# Designing a minibinder for flagellar protein FliS

Our target is the flagellar protein FliS from Pseudolabrys.

Target sequence: MAQQATHSMVASIYRTTAATTSPLAGVVMLYDRVIQELSRTVAALEHKRLDQAFGHLEAATTILRGLCHNLNFDKGGAVAEHMRDTYVRLILSALHSLGKPDAIARFNKLIVAVTDLRDAWADVRVQQAKATAERG

Starting binder: MKKAVEAAIEALEFLIEPYKKSGGDDETIELFEEILDIIKDFIKTDITRKSLKKLVKQLKKRLKNHKGGNPPILRIVLAQLNIFVVIED

A model of the two together, with the target as the first chain:
């Protein structure tokens, strides 16, 4: 029972992790960098430093484009396609937010959204590590 | 929004298949099928940001109350779907 459930979970985790060519630790770290750069975008906007805000925003969207580029559609299938749509939506929303009168509120919502996604991937990483230790 | 919900259904079906095929526990398979059924019923309605927010909240609560194994892959699908709830563009 426990062995069977662990084996089944590993297979499902593998399909999720196969959607990206990057190690899970790297994926989580890149999400943390996106969150950091979006937070710096907000801080720059609060201080009326539009040049700095643009630079941090550009860094954040560059990381998101890298995540998108590393998707493996052949092995990841529908999961990879869902991830691509997610990254595209995040990039477009981030770029459109800078010019809005409520830009700070929009970026804060983006930070919440990326944090939720980051935490979900971190949980997958924990379960993958747990499954590896049990095999080991 | 409808496209995002369709993508979530396809991703769940893709993730459920190996779990079933490798003989996963019935409780977790029931969870997957319950969530999938809820989303499939939802897509037949008029999809709005408000109704999608309600759906995501319902699904997150169901996942939190699950007594079996923790299926973190479902959390990823829900987090991706929630992005379309929380962002406006």
């Amino acid at each position: 029972m426990a062995q069977q459930a662990t084996h089944s979970m590993v297979a499902s985790i593998y399909r999720t992790t196969a959607a990206t060519t990057s190690p899970l630790a790297g994926v989580v770290m890149l999400y943390d960098r996106v969150i950091q750069e979006l937070s710096r975008t907000v801080a720059a906007l609060e201080h009326k430093r539009l040049d700095q805000a643009f630079g941090h925003l550009e860094a954040a969207t560059t990381i998101l484009r890298g995540l998108c580029h590393n998707l493996n559609f052949d092995k990841g299938g529908a999961v990879a396609e869902h991830m691509r749509d997610t990254y595209v939506r995040l990039i477009l929303s981030a770029l459109h937010s800078l010019g809005k009168p409520d830009a700070i509120a929009r970026f804060n919502k983006l930070i919440v959204a990326v944090t939720d996604l980051r935490d979900a991937w971190a949980d997958v990483r924990v379960q993958q590590a747990k499954a590896t230790a049990e095999r080991g | 929004m409808k496209k995002a919900v369709e993508a979530a259904i396809e991703a769940l079906e893709f993730l459920i298949e190996p779990y079933k095929k490798s003989g996963g526990d019935d409780e977790t398979i029931e969870l997957f099928e319950e969530i999938l059924d809820i989303i499939k019923d939802f897509i037949k309605t008029d999809i709005t940001r408000k109704s999608l927010k309600k759906l995501v909240k319902q699904l997150k609560k169901r996942l939190k109350n699950h007594k079996g194994g923790n299926p973190p892959i479902l959390r990823i699908v829900l987090a991706q779907l929630n992005i379309f709830v929380v962002i406006e563009d």

Every structure and binding outcome here is a prediction from a modelled interface, not a measurement.

## Helix 1 and the ends of helix 4

We begin with P72M+D89H, and the predicted outcome is a loss of binding. The binder's Pro72, in helix 4, rests against the target's Asp123, Val124 and Gln127. Methionine gives up Asp123 and reaches Met9 and Ile13, while His89, in the binder's tail, loses the faint contacts aspartate had. Either mutation could be responsible, and we keep neither.

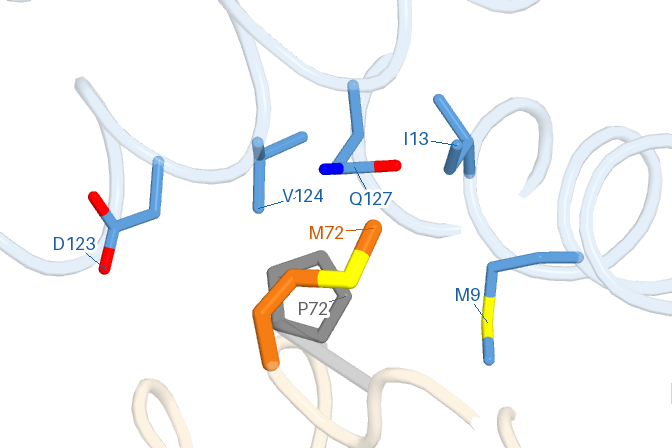
P72M beside target Met9, Ile13, Asp123, Val124 and Gln127, with the old side chain gray, the new one orange and target residues blue. Dashes in these pictures mark polar contacts in a single prediction; some don't hold up in repeat predictions, and the text doesn't count them.

Next, L15Y+P18M+Y19V is predicted to make the binder bind worse. All three sit in helix 1. Leu15 had leaned on the target's Arg15 and Val79, with a backbone hydrogen bond to Ser12; tyrosine only grazes the surface. Met18 lets go of target Arg15, and Val19 keeps little of tyrosine's contact with target Ser8 and Met9. Helix 1 seems to loosen, so we stay with the start.

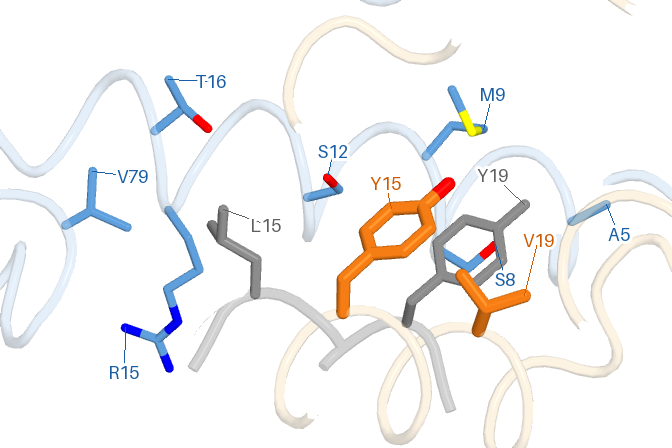
L15Y and Y19V near target Ser8, Met9, Ser12, Arg15 and Val79.

For A11W+S22L+D25I+F84Y, the computed outcome is strongly negative. No reliable complex emerges, so we can reason only from the old contacts. The binder's Ala11 lies against target Val79 and His82, where tryptophan may not fit. Leucine also removes the hydroxyl with which binder Ser22 bonded to target Ser8.

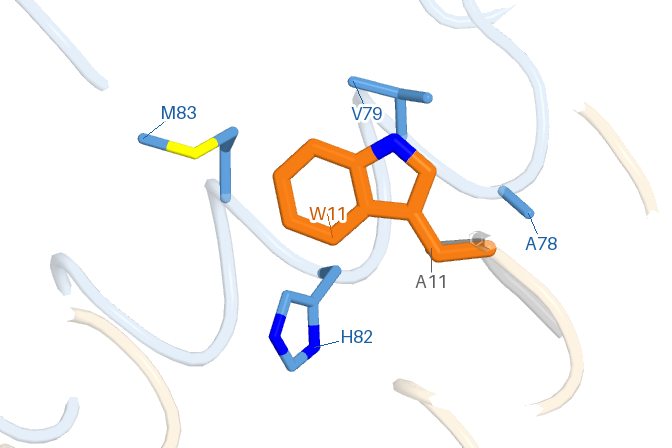
A11W with target Ala78, Val79, His82 and Met83.

With P18F+R75T, the binder likely ranks far below the parent sequence, again without a dependable placement. The binder's Arg75 had formed a salt bridge with target Asp123, which short, neutral threonine cannot replace. Phenylalanine meanwhile puts a large ring where proline met target Arg15.

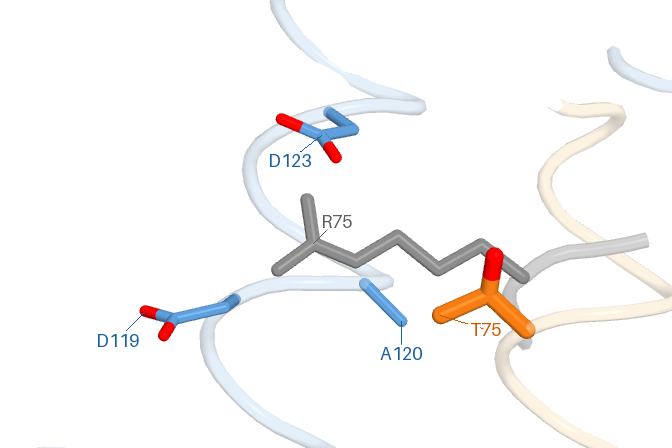
R75T with target Asp119, Ala120 and Asp123.

P18W+P72K+L81H is also expected to bind much more loosely, and its position is uncertain. Binder position 18 gets an even larger ring, and lysine brings a charge to where Pro72 covered the target's nonpolar Val124. The binder's Leu81 had no lasting target contact, so any effect there may be on the fold.

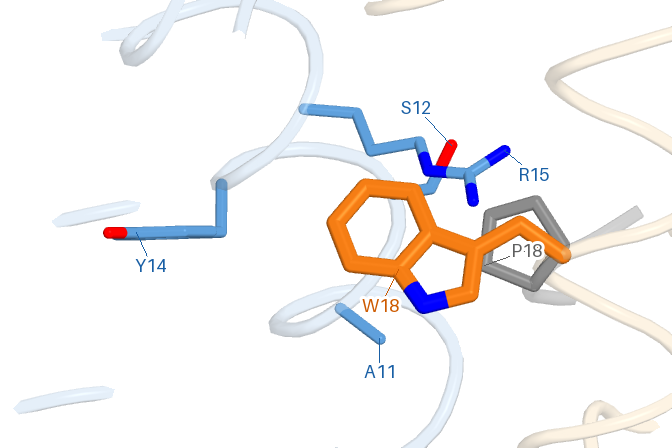
P18W, laid onto the earlier design's pose, near target Ala11, Ser12, Tyr14 and Arg15.

The predicted outcome of A8Y+D25V+N70V+A79H is a large loss, with no trustworthy complex. Binder positions 8, 25 and 70 had only brushed the target. Ala79, however, sits in helix 4 against target Asp116 and Leu117, and a histidine ring could crowd that spot. The parent sequence is still the starting design.

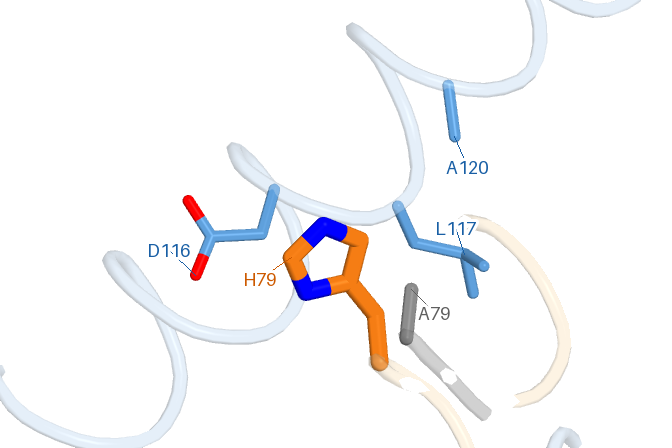
A79H with target Asp116, Leu117 and Ala120.

## The tail and the middle of helix 4

Now P18N+N70D+E88D, which is predicted to make the binder bind better. Asn18 meets target Met9 where proline met Arg15, and the binder's Phe14 also leaves Arg15, suggesting that helix 1 resettles. Binder Ile73 picks up target Val10. Yet Asp70 has no stable contact, and the shorter Asp88 gives up glutamate's salt bridge to target Lys109, so the contacts explain the gain only partly. This becomes the parent sequence.

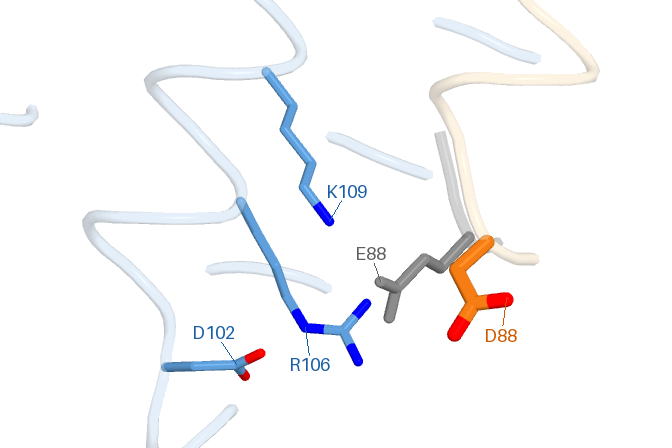
E88D with target Asp102, Arg106 and Lys109.

For Y19H+Q80A, the computed outcome is positive. Binder Tyr19 had come to rest against target Thr6, and histidine turns that into a hydrogen bond. Ala80 loses glutamine's hydrogen bond to target His82 and its contact with Met83, but stays against His82 and Thr86. The backbone of binder Val77 now bonds to His82 instead, perhaps because the smaller side chain lets the helices approach. We carry both mutations forward.

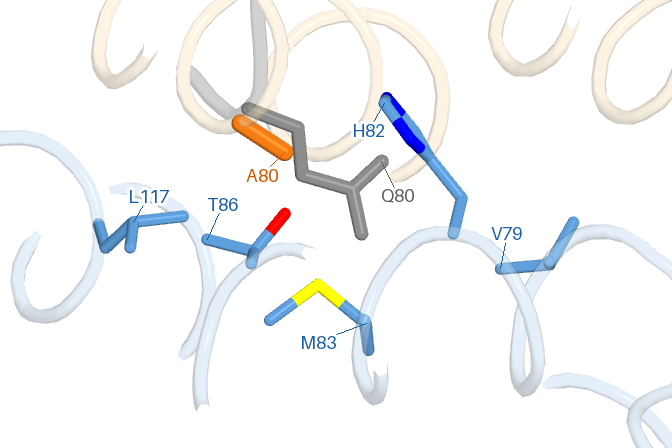
Q80A with target Val79, His82, Met83, Thr86 and Leu117.

With A11M+N18Y+I83V, the binder likely ranks far below the parent sequence, and it cannot be placed reliably. In helix 1, we again have a larger residue facing target Val79 and His82, and a ring at position 18, beside target Met9. Valine trims the binder's Ile83, which had spanned target Thr86, Leu90, Ala113 and Leu117. This candidate alone cannot separate those effects.

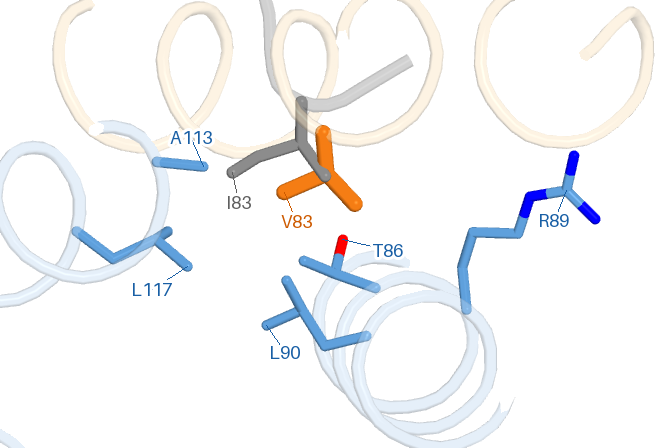
I83V with target Thr86, Arg89, Leu90, Ala113 and Leu117.

A11L+K21L+S22G+V86A is expected to bind much more loosely, with no credible bound structure. Binder Lys21 and Val86 had little or no contact to lose. Glycine removes the side chain that met target Ala5 and may weaken helix 1, while leucine once more enlarges binder position 11.

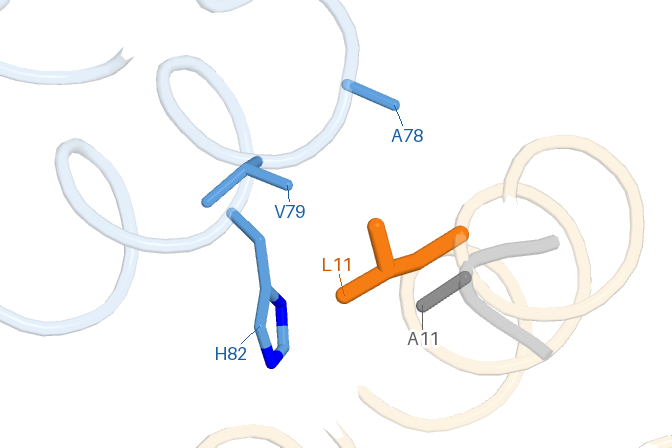
A11L with target Ala78, Val79 and His82.

The predicted outcome of I76V+I83V is a gain in binding. Each mutation removes one carbon from helix 4. Val76 keeps target Ala120 and Trp121 but releases Val124. Val83 keeps target Thr86 and Leu90, trading Ala113 and Leu117 for Arg89, and binder Ile73 now reaches Trp121. Slimmer nonpolar side chains may seat the helix more snugly. We keep both, and infer that the earlier loss with I83V probably came from its companions.

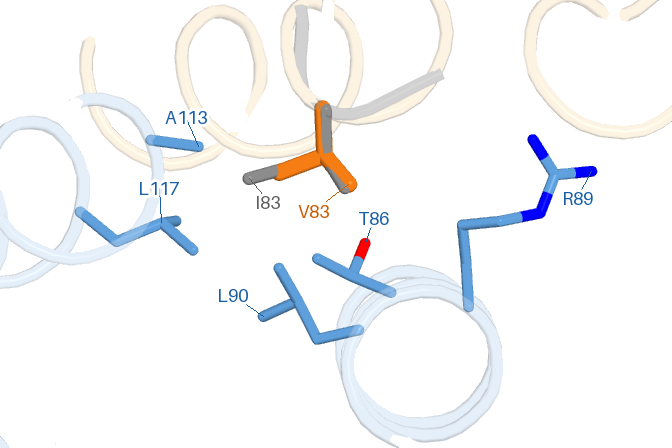
I83V among target Thr86, Arg89, Leu90, Ala113 and Leu117.

## Across the two contact helices

L15E+R75Y+A79L+F84W is predicted to make the binder bind far worse. Glu15 still meets target Val79, but sets a charge against a nonpolar side chain. Tyr75 loses the salt bridge to target Asp123. Despite their added bulk, Leu79 drops target Leu117 and Trp84 drops Thr86. Hydrogen bonding to target Thr6 and the bridge from binder Lys60 to target Asp116 vanish too, suggesting a broadly disturbed fit.

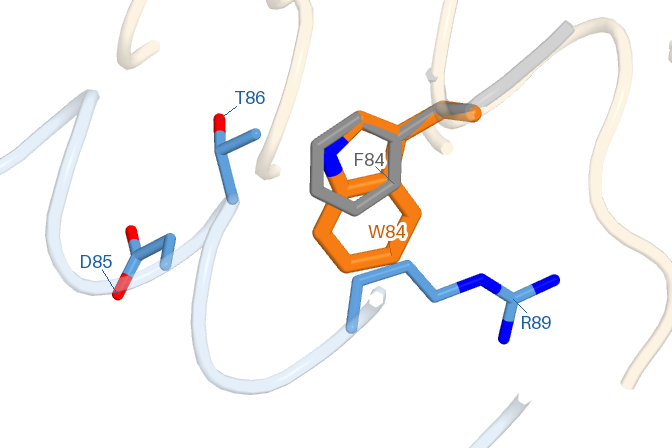
F84W with target Asp85, Thr86 and Arg89.

For A11L+H19D+D89S, the computed outcome is strongly negative. Leu11 keeps target Val79 but loses His82, and nearby the binder's Phe14 comes off target Gly76 and Gly77, as though leucine wedges helix 1 away. Asp19 preserves the hydrogen bond to target Thr6. In the tail, serine cannot maintain the salt bridge that binder Asp89 had formed with target Arg89.

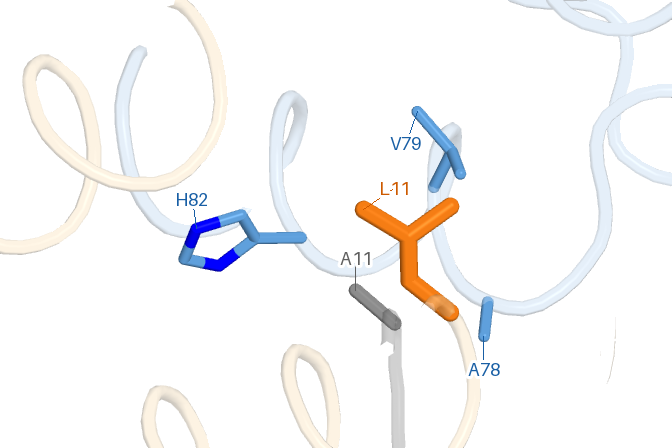
A11L beside target Ala78, Val79 and His82.

With A11G+V83A+V86L+D88A, the binder likely ranks below the parent sequence. Gly11 and Ala83 make only glancing contact where alanine and valine had sat firmly, near target Val79 and Leu90 respectively. Leu86 gains a hold on target Val112 and Ala113, while Ala88 falls out of contact. Shrinking apparently has its limits, and the parent sequence stands.

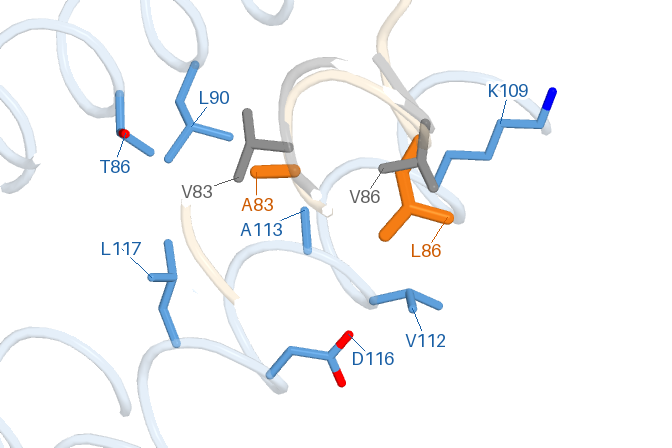
V83A and V86L with target Thr86, Leu90, Val112 and Ala113.

## The target's Gly77 turn and the surface around Leu117

A7T+F14Y is expected to bind about like the parent sequence. Binder Thr7 stays against target His82 and adds a hydrogen bond to Asp85. Tyr14 keeps target Met9, Gly76 and Gly77, loses Ala78, and bonds to the backbone of Lys75. The new bonds may merely replace bonds to water, and we keep neither mutation.

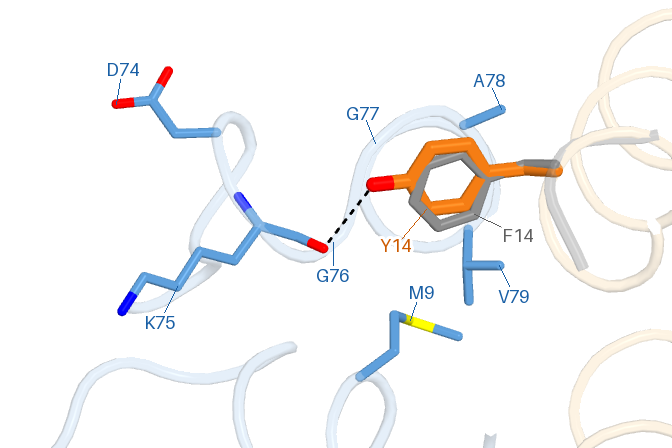
F14Y with target Met9, Lys75, Gly76, Gly77 and Ala78.

The predicted outcome of A8P+F14Y+N18M+G24A is no real change. Binder Tyr14 again bonds to the target's Lys75 backbone, Pro8 settles against target His82, and Met18 meets target Met9 as asparagine did. Ala24 makes no lasting contact, and binder His19 loses its bond to target Thr6. Gains and losses may cancel, and the parent sequence is unchanged.

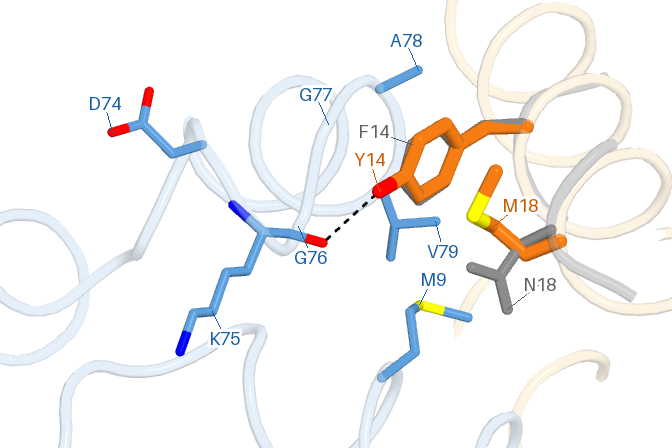
F14Y and N18M with target Met9, Lys75, Gly76 and Gly77.

K2R+A7G+A79V+V86E is predicted to make the binder bind better. Val79 keeps alanine's partners, target Asp116 and Leu117, and may fill that space more fully without the reach of leucine or histidine. Glu86 only skims target Lys109, though their charges are complementary. Arg2 stays clear of the target, Gly7 eases off target His82, and binder Lys60 loses its bridge to Asp116. The contacts offer no clear explanation, but all four mutations go forward.

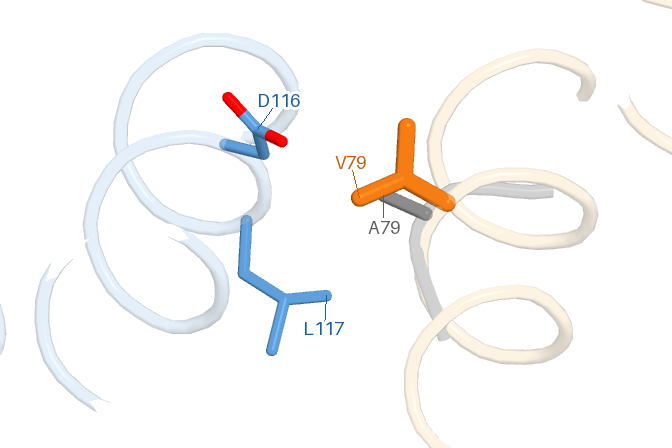
A79V with target Asp116 and Leu117.

## The whole interface

That candidate is the best overall, with a confidently modelled interface and far better predicted binding than the start. It carries K2R+A7G+P18N+Y19H+N70D+I76V+A79V+Q80A+I83V+V86E+E88D.

Final binder: MRKAVEGAIEALEFLIENHKKSGGDDETIELFEEILDIIKDFIKTDITRKSLKKLVKQLKKRLKNHKGGDPPILRVVLVALNVFVEIDD

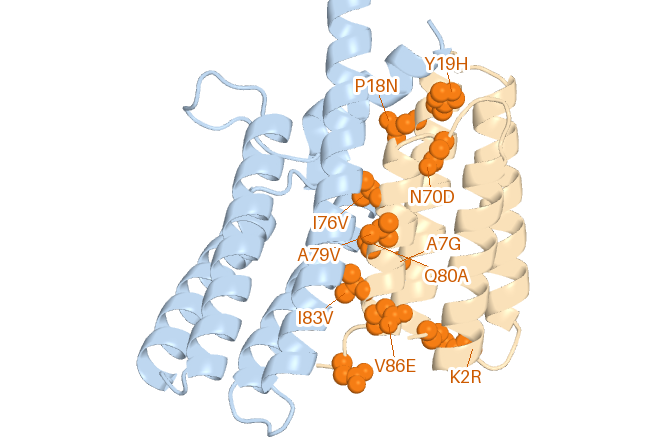
The final complex, with the target pale blue, the binder pale orange and side chains that differ from the start as orange spheres.

So what does FliS want? Our mutations always came in groups, so each preference is an inference. Along the binder's helix 4, the predictions favor compact nonpolar side chains: valine at 76 against target Ala120 and Trp121, valine at 79 against Leu117, alanine at 80 against His82 and Thr86, and valine at 83 against Leu90. Around them, they favor keeping binder Pro72 and Ile73 by target Val124, Phe84 and Ile87 by target Arg89, and the positive Arg75 paired with target Asp123.

Along helix 1, they favor alanine at 11 and leucine at 15 against target Val79, an aromatic ring at 14 over target Gly76 and Gly77, asparagine or perhaps methionine at 18 beside target Met9, and histidine at 19 bonding to target Thr6.

They disfavor anything larger or smaller than alanine at binder position 11, aromatic rings at 18, loss of the charge at 75, leucine or histidine at 79, and trimming 83 down to alanine. In these models, a close fit between helices appears to count for more than added bulk or extra hydrogen bonds.